The binder, an antibody Fv, covers a mostly helical surface of an ABM domain-containing protein from Aeromicrobium. This surface brings together the target's N-terminal tail, the short helix after it, a loop arginine and a later helical stretch where nonpolar side chains give way to charged ones.

Target sequence: MSEIVPEAVLHAATSVALVGTARARPGRADELERTLRSFLVPTRAEAGCRVYELHHGPDGDLRFYEQWADGAALAAHLATPTMQEFLDRRHELLAGDLEVTFWTPLEPVPTPDEA

Starting binder: VH: QVQLQQSGAELVKPGASVKLSCKASGYTFTDYSIYWVKQRPGQGLEWIGEIIPSDDETNFNEKFKSKATLTVDKSSSTAYMQLSSLTSEDSAVYYCTRGYLMRYWGQGTLVTVSA VL: DIQMTQSPASLSVSVGETVTITCRASENIIPFLAWYQQKQGKSPQLLVYAASNLADGVPSRFSGSGSGTQYSLKINSLQSEDFGSYYCQHNLSDNITFGGGTKLEIK

Folding the sequences together gives this model.
């Protein structure tokens, strides 16, 4: 793993989106899915989480899309014990590493608390 | 019990190479990254690089990219670091440690570079 | 690269006292900070991760705090086994950086 999150992303004062792929090791696909699904409800409840979605990809990988109110909200999410423990153990489940691209939304999704 | 057993002290001449080993036990070797850390006498810690045993991917501190080579032998659950073109600046204790959070550390290998 | 500056470099204290060690980052590292203890002649051991989470088995007299560029490790009611060196570490971005260390000595 060469980079967790670029510093420029963590300092963004505006919305951050990310698109990612998680590929399971042979025999670990069900466990990887259960693990990533277990993050959905708690993460959606975090301050500044605007979108947190998980999808099946066409070849059995998992695809995720996230949108955060700003870089600080994303950073707080990654600093949670749950995310830190996942990062520590991720190679138990992953073939290779997470593949993540960070994007700036053209029309950010508002949160109910910000409306 | 997780253990990282490192190879013994090395006394080497400037310009030579040395290969240090880190044998893992008490867990599935391919489930965690192995990180390497340098500590010069009386000084702090420096991260050298990471190797992901499941796919042999490496990530380096740019300072060490031309100095260190990281490899693994999955059949013996052993990680290796080769240090090349040794100078007195390379005299240090070298640690291996497991995982992103660096919870488990080897005992260290002292490398002394002396003319 | 992000530089981590620890203070003090060394500290002489007695058993039972409360100690605070600080770590300053050259840039905002948004609590991606860990603390390690290294007793003389031993390898480092994880104490705290993500600024404030105690690692398993670490006594509750240790606590971490901070955010942004300033972080602290506090040791309440210091015990004889707490002497040694302490290092902060960040793992934000694609590089890992340690502080220069704080040596905690018996007064």
């Amino acid at each position: 793993m060469s980079e967790i999150v670029p510093e420029a992303v963590l300092h963004a004062a505006t919305s951050v989106a990310l698109v990612g792929t998680a590929r399971a090791r042979p025999g670990r696909a069900d466990e990887l899915e259960r693990t990533l699904r277990s993050f959905l409800v708690p993460t959606r409840a975090e301050a500044g989480c605007r979108v947190y979605e998980l999808h099946h990809g066409p070849d059995g990988d998992l695809r995720f899309y996230e949108q955060w109110a700003d870089g600080a909200a994303l950073a707080a999410h990654l600093a949670t014990p749950t995310m830190q423990e996942f990062l520590d153990r991720r190679h138990e489940l992953l073939a290779g590493d997470l593949e993540v691209t960070f994007w700036t939304p053209l029309e950010p999704v508002p949160t109910p608390d910000e409306a | 019990q997780v253990q990282l057993q490192q190879s013994g002290a090395e006394l080497v001449k400037p310009g030579a190479s040395v290969k240090l080993s880190c044998k893992a036990s008490g867990y599935t070797f391919t489930d965690y990254s192995i990180y390497w850390v340098k500590q010069r006498p009386g000084q702090g810690l420096e991260w050298i690089g990471e190797i992901i045993p499941s796919d042999d991917e490496t990530n380096f501190n740019e300072k060490f990219k031309s100095k260190a080579t990281l490899t693994v032998d999955k059949s013996s659950s052993t990680a290796y670091m080769q240090l090349s073109s040794l100078t007195s600046e390379d005299s240090a204790v070298y640690y291996c440690t497991r995982g992103y959070l660096m919870r488990y550390w080897g005992q260290g290998t002292l490398v002394t570079v002396s003319a | 690269d992000i530089q981590m500056t620890q203070s003090p470099a060394s500290l002489s204290v007695s058993v039972g006292e409360t100690v605070t060690i600080t770590c300053r980052a050259s840039e905002n590292i948004i609590p991606f900070l860990a603390w390690y203890q290294q007793k003389q002649g031993k390898s480092p051991q994880l104490l705290v991760y993500a600024a404030s989470n105690l690692a398993d088995g670490v006594p509750s007299r240790f606590s971490g705090s901070g955010s942004g560029t300033q972080y602290s490790l506090k040791i309440n009611s210091l015990q004889s086994e707490d002497f040694g060196s302490y290092y902060c570490q960040h793992n934000l971005s694609d590089n890992i950086t340690f502080g220069g260390g704080t040596k905690l000595e018996i007064k």

Every structure and every effect on binding described here comes from computational prediction, not measurement. Binder residues carry H: for the heavy chain or L: for the light chain, target residues have no prefix, and numbering is sequential along each chain. Each step is compared with the reference, the best design up to that point.

What happens with H:E50R + H:G99N + L:L92P, in CDR-H2, CDR-H3 and CDR-L3?

The variant is predicted to bind much more weakly, so the starting design remains the reference. The original residues only graze the target: H:Glu50 at Arg90, H:Gly99 at Asp88, and L:Leu92 at Val5, Glu7 and Leu10. The variant cannot be placed reliably, leaving its contacts unknown. Repulsion from Arg90 or distorted loops are plausible causes, but no swap is isolated.

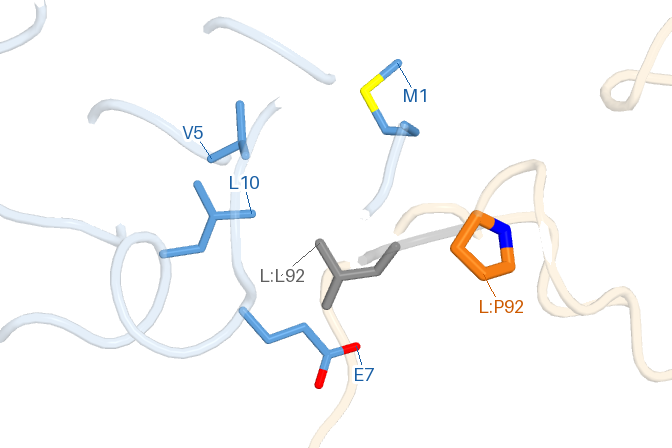
L:L92P is shown near Val5, Glu7 and Leu10, with the old side chain gray, the new one orange and target residues blue. In every panel, a dashed line is a polar contact in that particular model; only those that persist from model to model count as bonds in the text.

How does L:S93T, which adds a methyl group in CDR-L3, fare?

It is favored by the calculation and enters the reference. Serine lies at the fringe of Ser2, Glu3 and Val5, whereas threonine rests against Glu7. The L:Asn28 backbone also gains a hydrogen bond to His11, and L:Phe32 meets Leu10. A closer fit along this short helix may outweigh the lost links from H:Tyr32 to Glu92 and H:Arg103 to Asp88.

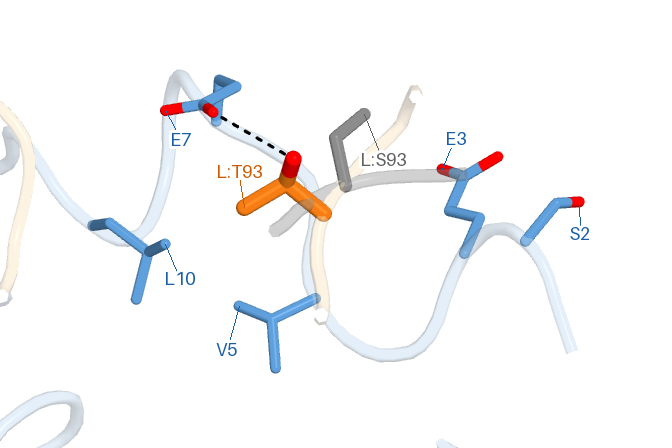
L:S93T is shown with Ser2, Glu3, Val5 and Glu7.

What follows from H:Y100G + L:N28S + L:L92E, in CDR-H3, CDR-L1 and CDR-L3?

These swaps are expected to hurt greatly and are dropped. In the reference, H:Tyr100 lies against Met1, Gln84 and Leu87, L:Asn28 bonds to His11, and L:Leu92 touches Leu78. No trustworthy arrangement emerges for the variant. Removing an aromatic ring and putting a charge beside a leucine could both cost nonpolar packing.

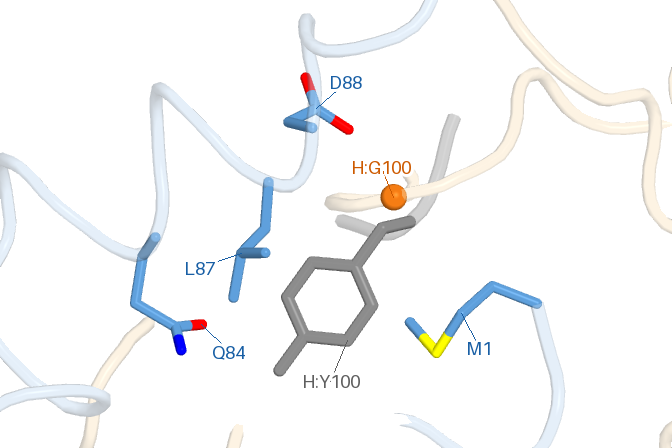
H:Y100G is overlaid on the earlier design's pose, beside Met1, Gln84, Leu87 and Asp88.

Does L:E27N + L:T93W + L:N95H, in CDR-L1 and CDR-L3, shift the prediction?

Predicted binding is about the same, and the reference stands. L:Trp93 trades threonine's contact with Glu7 for Ile4, Val5, Leu87, Arg90 and Leu98. L:Asn27 settles against His11, while neither residue at L:95 has a lasting partner. L:Phe32 and L:Ala50 lose packing, which may cancel what the large ring adds.

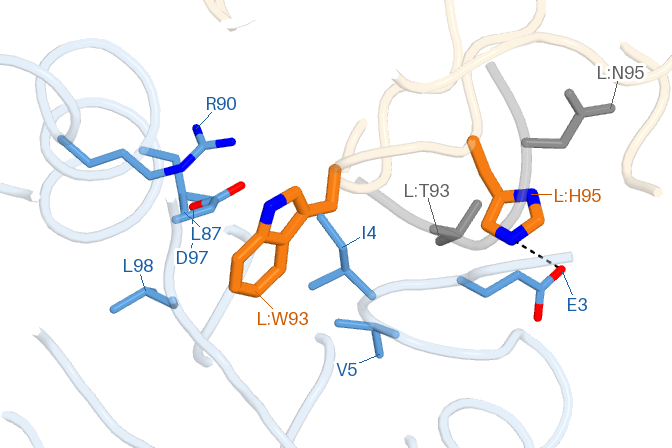
L:T93W + L:N95H is shown near Ile4, Val5, Leu87, Arg90 and Leu98, with the old binder overlaid on the new pose.

What does H:I52T do in CDR-H2?

The calculation is roughly indifferent, and the swap is not kept. Both side chains lean on His91, suggesting that a smaller branched residue suffices there. Some light-chain contacts rearrange with no clear net effect.

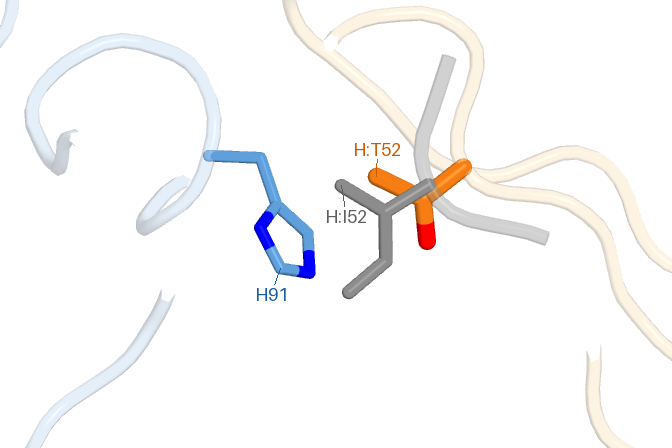
H:I52T is shown beside His91.

How does H:D55S + L:I30G + L:D94G, in CDR-H2, CDR-L1 and CDR-L3, compare?

This design is predicted to bind much more tightly and becomes the reference. L:Asp94 sits near the similarly charged Glu3, so glycine plausibly relieves repulsion. L:Gly30 gives up isoleucine's contact with Ala75, but L:Pro31 takes it over, and H:Asn59 reaches Ser2. Position H:55 only skims Gly96 either way. The individual contributions cannot be separated.

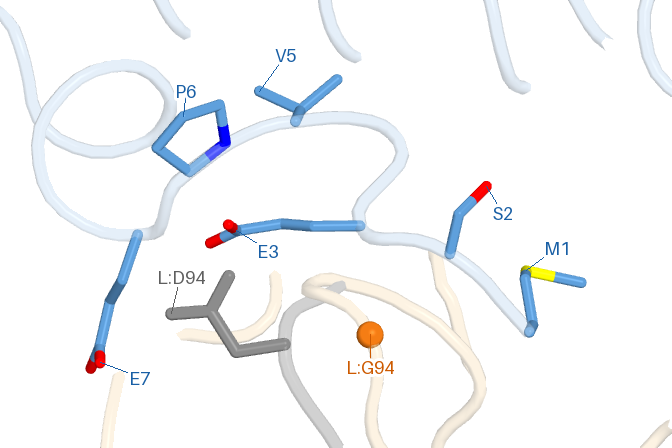
L:D94G is shown with Met1, Ser2, Glu3 and Glu7.

What is the effect of L:P31N in CDR-L1?

It is disfavored by the calculation, so proline stays. The proline ring fits against Ala75 and Ala79, while asparagine merely brushes Ala79, and nearby L:Asn28 loses its hold on His11. Proline probably suits these small nonpolar residues while also fixing the loop's shape.

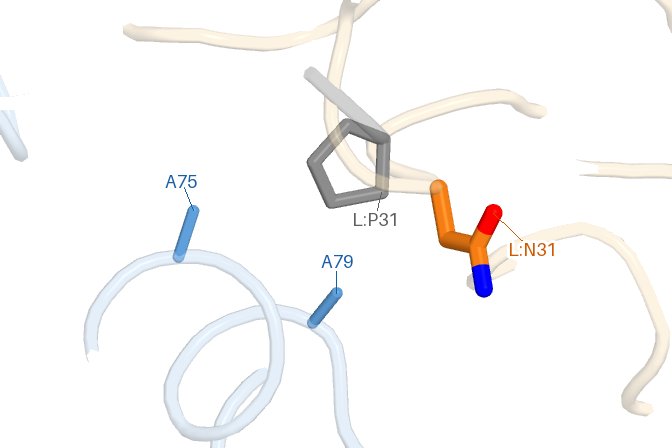
L:P31N is shown opposite Ala75 and Ala79.

Where does H:L101T + L:P31K + L:G94D, in CDR-H3, CDR-L1 and CDR-L3, lead?

The combination is predicted to bind far more weakly and is set aside. H:Thr101 keeps leucine's contacts with Asp88 and adds a hydrogen bond, and L:Asp94 bonds to Ser2, which glycine hardly reaches. However, L:Lys31 loses Ala75, and heavy-chain hydrogen bonds to Arg25 and His91 disappear. Losing proline and returning an acid to the acidic tail may cost more than the new bonds repay.

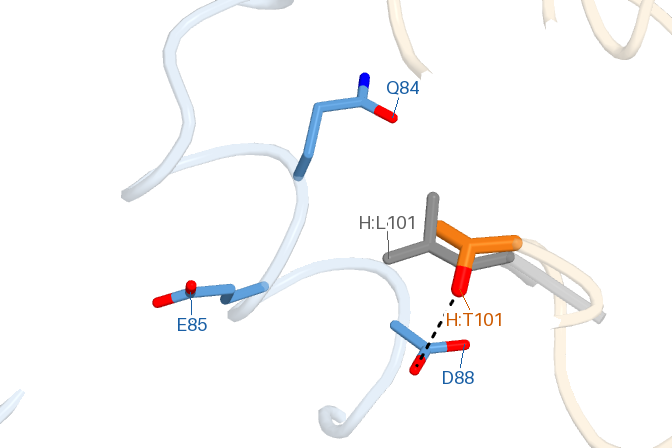
H:L101T is shown with Gln84, Glu85 and Asp88.

What about H:S33D + H:I52V + L:G94S, in CDR-H1, CDR-H2 and CDR-L3?

Together they are expected to help, and all three join the reference. Position H:33 exchanges a hydrogen bond to His91 for a salt bridge with Arg90. H:Val52 preserves the packing against His91, and L:Ser94, like glycine, makes only glancing contact with the tail. The new charge pair is an appealing explanation, though it is not tested alone.

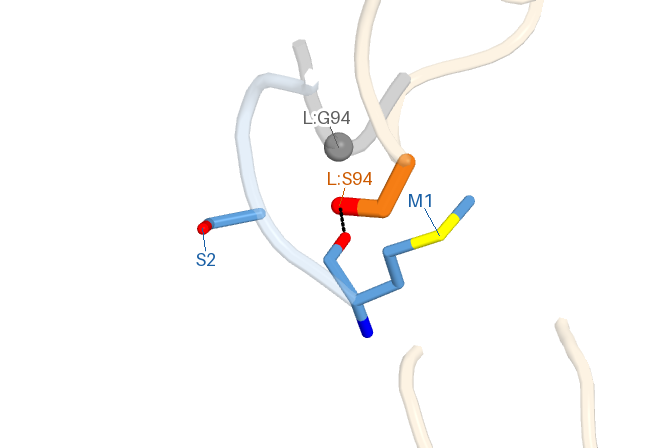
L:G94S is shown near Met1 and Ser2, with the old binder superimposed on the new pose.

How does the design respond to L:P31I in CDR-L1?

The swap is strongly disfavored by the calculation and is discarded. Isoleucine touches Ala75 and Ala79 just as proline does. Elsewhere H:Leu101 loses Gln84 while other contacts form, so the contacts do not explain so large a drop. Taken with the asparagine result, it suggests that proline's backbone constraint matters beyond its nonpolar surface.

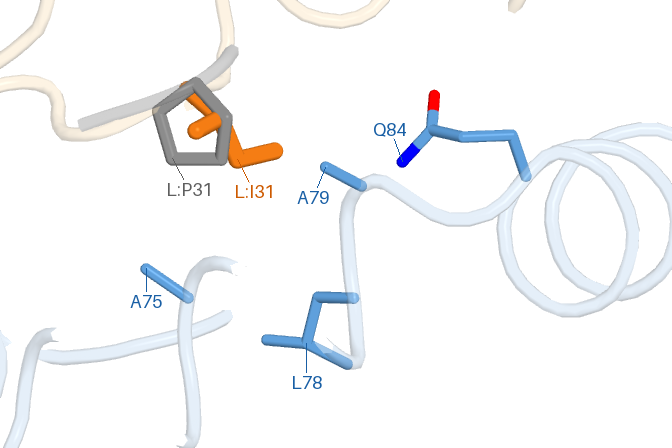
L:P31I is shown with Ala75, Leu78 and Ala79.

What comes of L:E27L in CDR-L1?

Binding is expected to stay much the same, and the reference is unchanged. Leucine keeps glutamate's packing against Glu7 without the like charge. That repulsion apparently costs little, perhaps because water screens it.

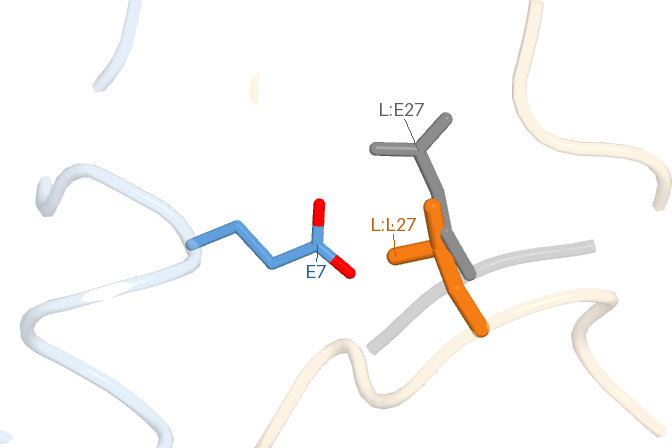
L:E27L is shown next to Glu7.

And what of L:N28D, one position along?

This swap is about neutral in the calculation and is not adopted. Aspartate retains asparagine's hydrogen bond and packing with His11, though not its contact with Leu10. Either of these similarly shaped side chains seems able to partner the histidine.

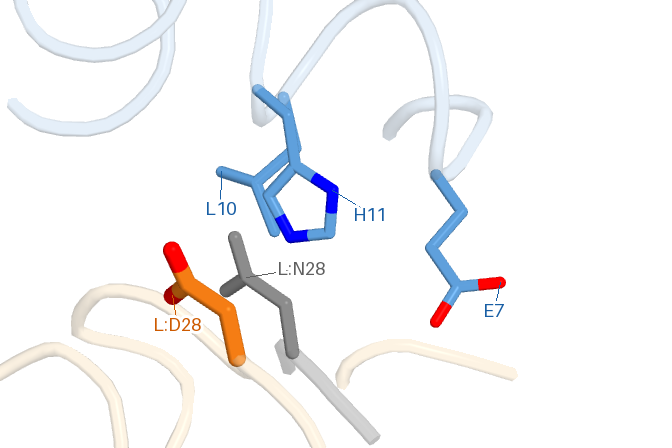
L:N28D is shown with Glu7, Leu10 and His11.

How does H:S54Y + H:Y100W + L:F32L, in CDR-H2, CDR-H3 and CDR-L1, turn out?

It is expected to hurt badly, and the reference holds. H:Tyr54 reaches Arg25 and Ala95, where serine makes little contact. H:Trp100 keeps Leu87 but trades Met1 and Ile4 for polar neighbors, while L:Leu32 keeps Leu78 but loses Ile4 and Val5. L:Asn28 also lets go of His11. A looser grip on the tail's nonpolar residues may be responsible, although no single swap can be blamed.

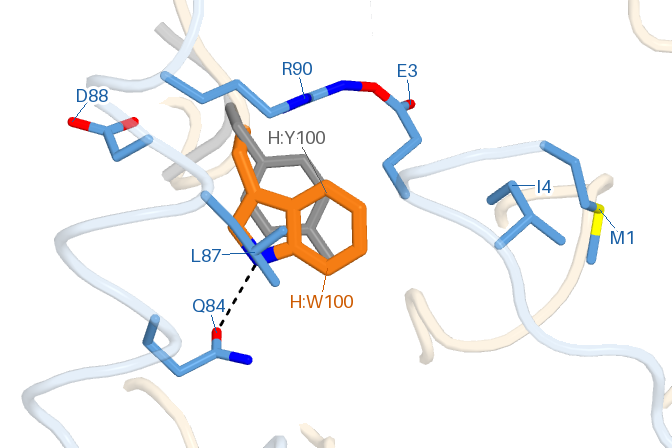
H:Y100W is shown among Met1, Glu3, Ile4, Gln84, Leu87 and Asp88.

What results from H:T30W + H:R103G + L:N53G, in CDR-H1, CDR-H3 and CDR-L2?

The variant is predicted to bind much more weakly and is not carried forward. Tryptophan forfeits the hydrogen bond from H:Thr30 to Arg25. The glycines remove the H:Arg103 salt bridge with Glu85, along with the L:Asn53 bond to the Ala79 backbone and its contact with Pro81. Any of these losses could contribute.

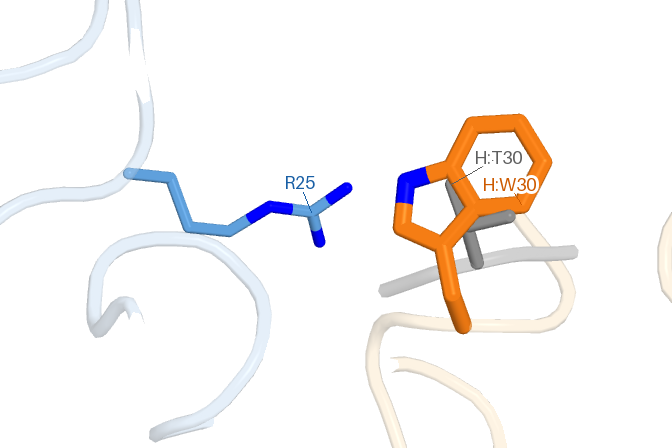
H:T30W is shown beside Arg25.

What does H:D31S + H:Y32I + L:Y49W, in CDR-H1 and the light-chain framework, change?

The set is heavily disfavored by the calculation and is left out. H:Ser31 still touches Glu92 but lacks aspartate's salt bridge with Arg25, and H:Thr30 loses its bond to that arginine too. H:Ile32 retains Arg89 but not tyrosine's contact with Asp88. L:Trp49 adds Pro81 to the existing Gln84 contact, seemingly too little to compensate.

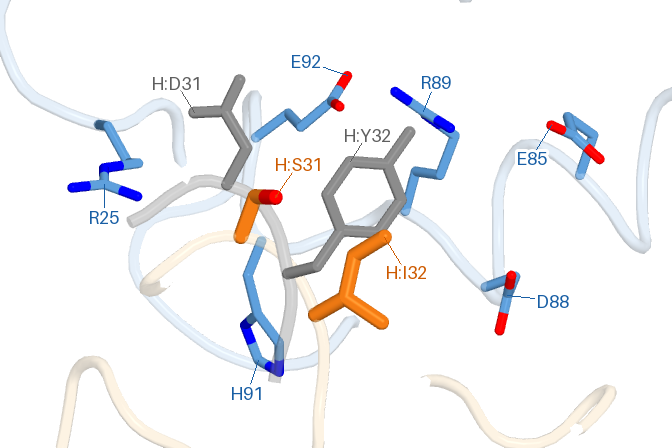
H:D31S + H:Y32I is shown with Arg25, Asp88, Arg89 and Glu92.

The best design overall carries H:S33D + H:I52V + H:D55S + L:I30G + L:S93T + L:D94S. It has a confidently modelled interface and is predicted to bind much more tightly than the starting binder.

Final binder: VH: QVQLQQSGAELVKPGASVKLSCKASGYTFTDYDIYWVKQRPGQGLEWIGEIVPSSDETNFNEKFKSKATLTVDKSSSTAYMQLSSLTSEDSAVYYCTRGYLMRYWGQGTLVTVSA VL: DIQMTQSPASLSVSVGETVTITCRASENIGPFLAWYQQKQGKSPQLLVYAASNLADGVPSRFSGSGSGTQYSLKINSLQSEDFGSYYCQHNLTSNITFGGGTKLEIK

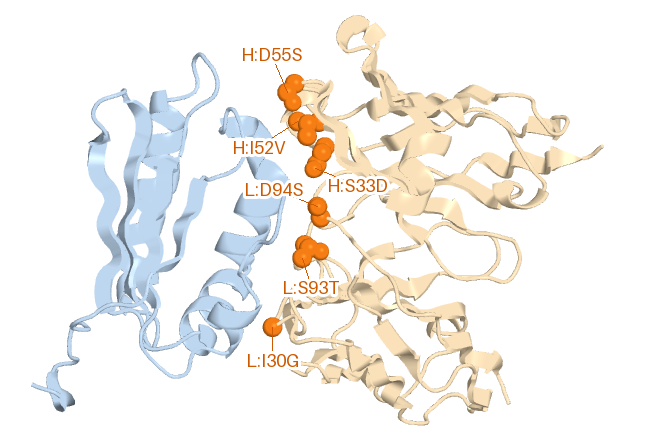
The whole final complex is shown with the target pale blue, the binder pale orange and side chains that differ from the start as orange spheres.

Against this target, the predictions favor a nonpolar center bordered by matched charges. In the center, the aromatic H:Tyr100 and L:Phe32 gather Met1, Ile4, Val5, Leu78 and Leu87, while the CDR-H3 backbone bonds to Asp88. Around them, acids at H:31 and H:33 face Arg25 and Arg90, and H:Arg103 faces Glu85. Small hydrogen-bonding side chains at H:30, L:28 and L:53 meet Arg25, His11 and the Ala79 backbone. Much of this rests on combined swaps, as does the preference for a small, uncharged residue at L:94.

Single swaps give the clearest support to proline at L:31 and threonine over serine at L:93, and they show some latitude at H:52, L:27 and L:28. The calculations argue against replacing that proline and, less directly, against an acid at L:94, proline or glutamate at L:92, altering the central aromatics, or removing the partners of Arg25 and Glu85. Extra bulk or extra contacts alone do not reliably improve predicted binding.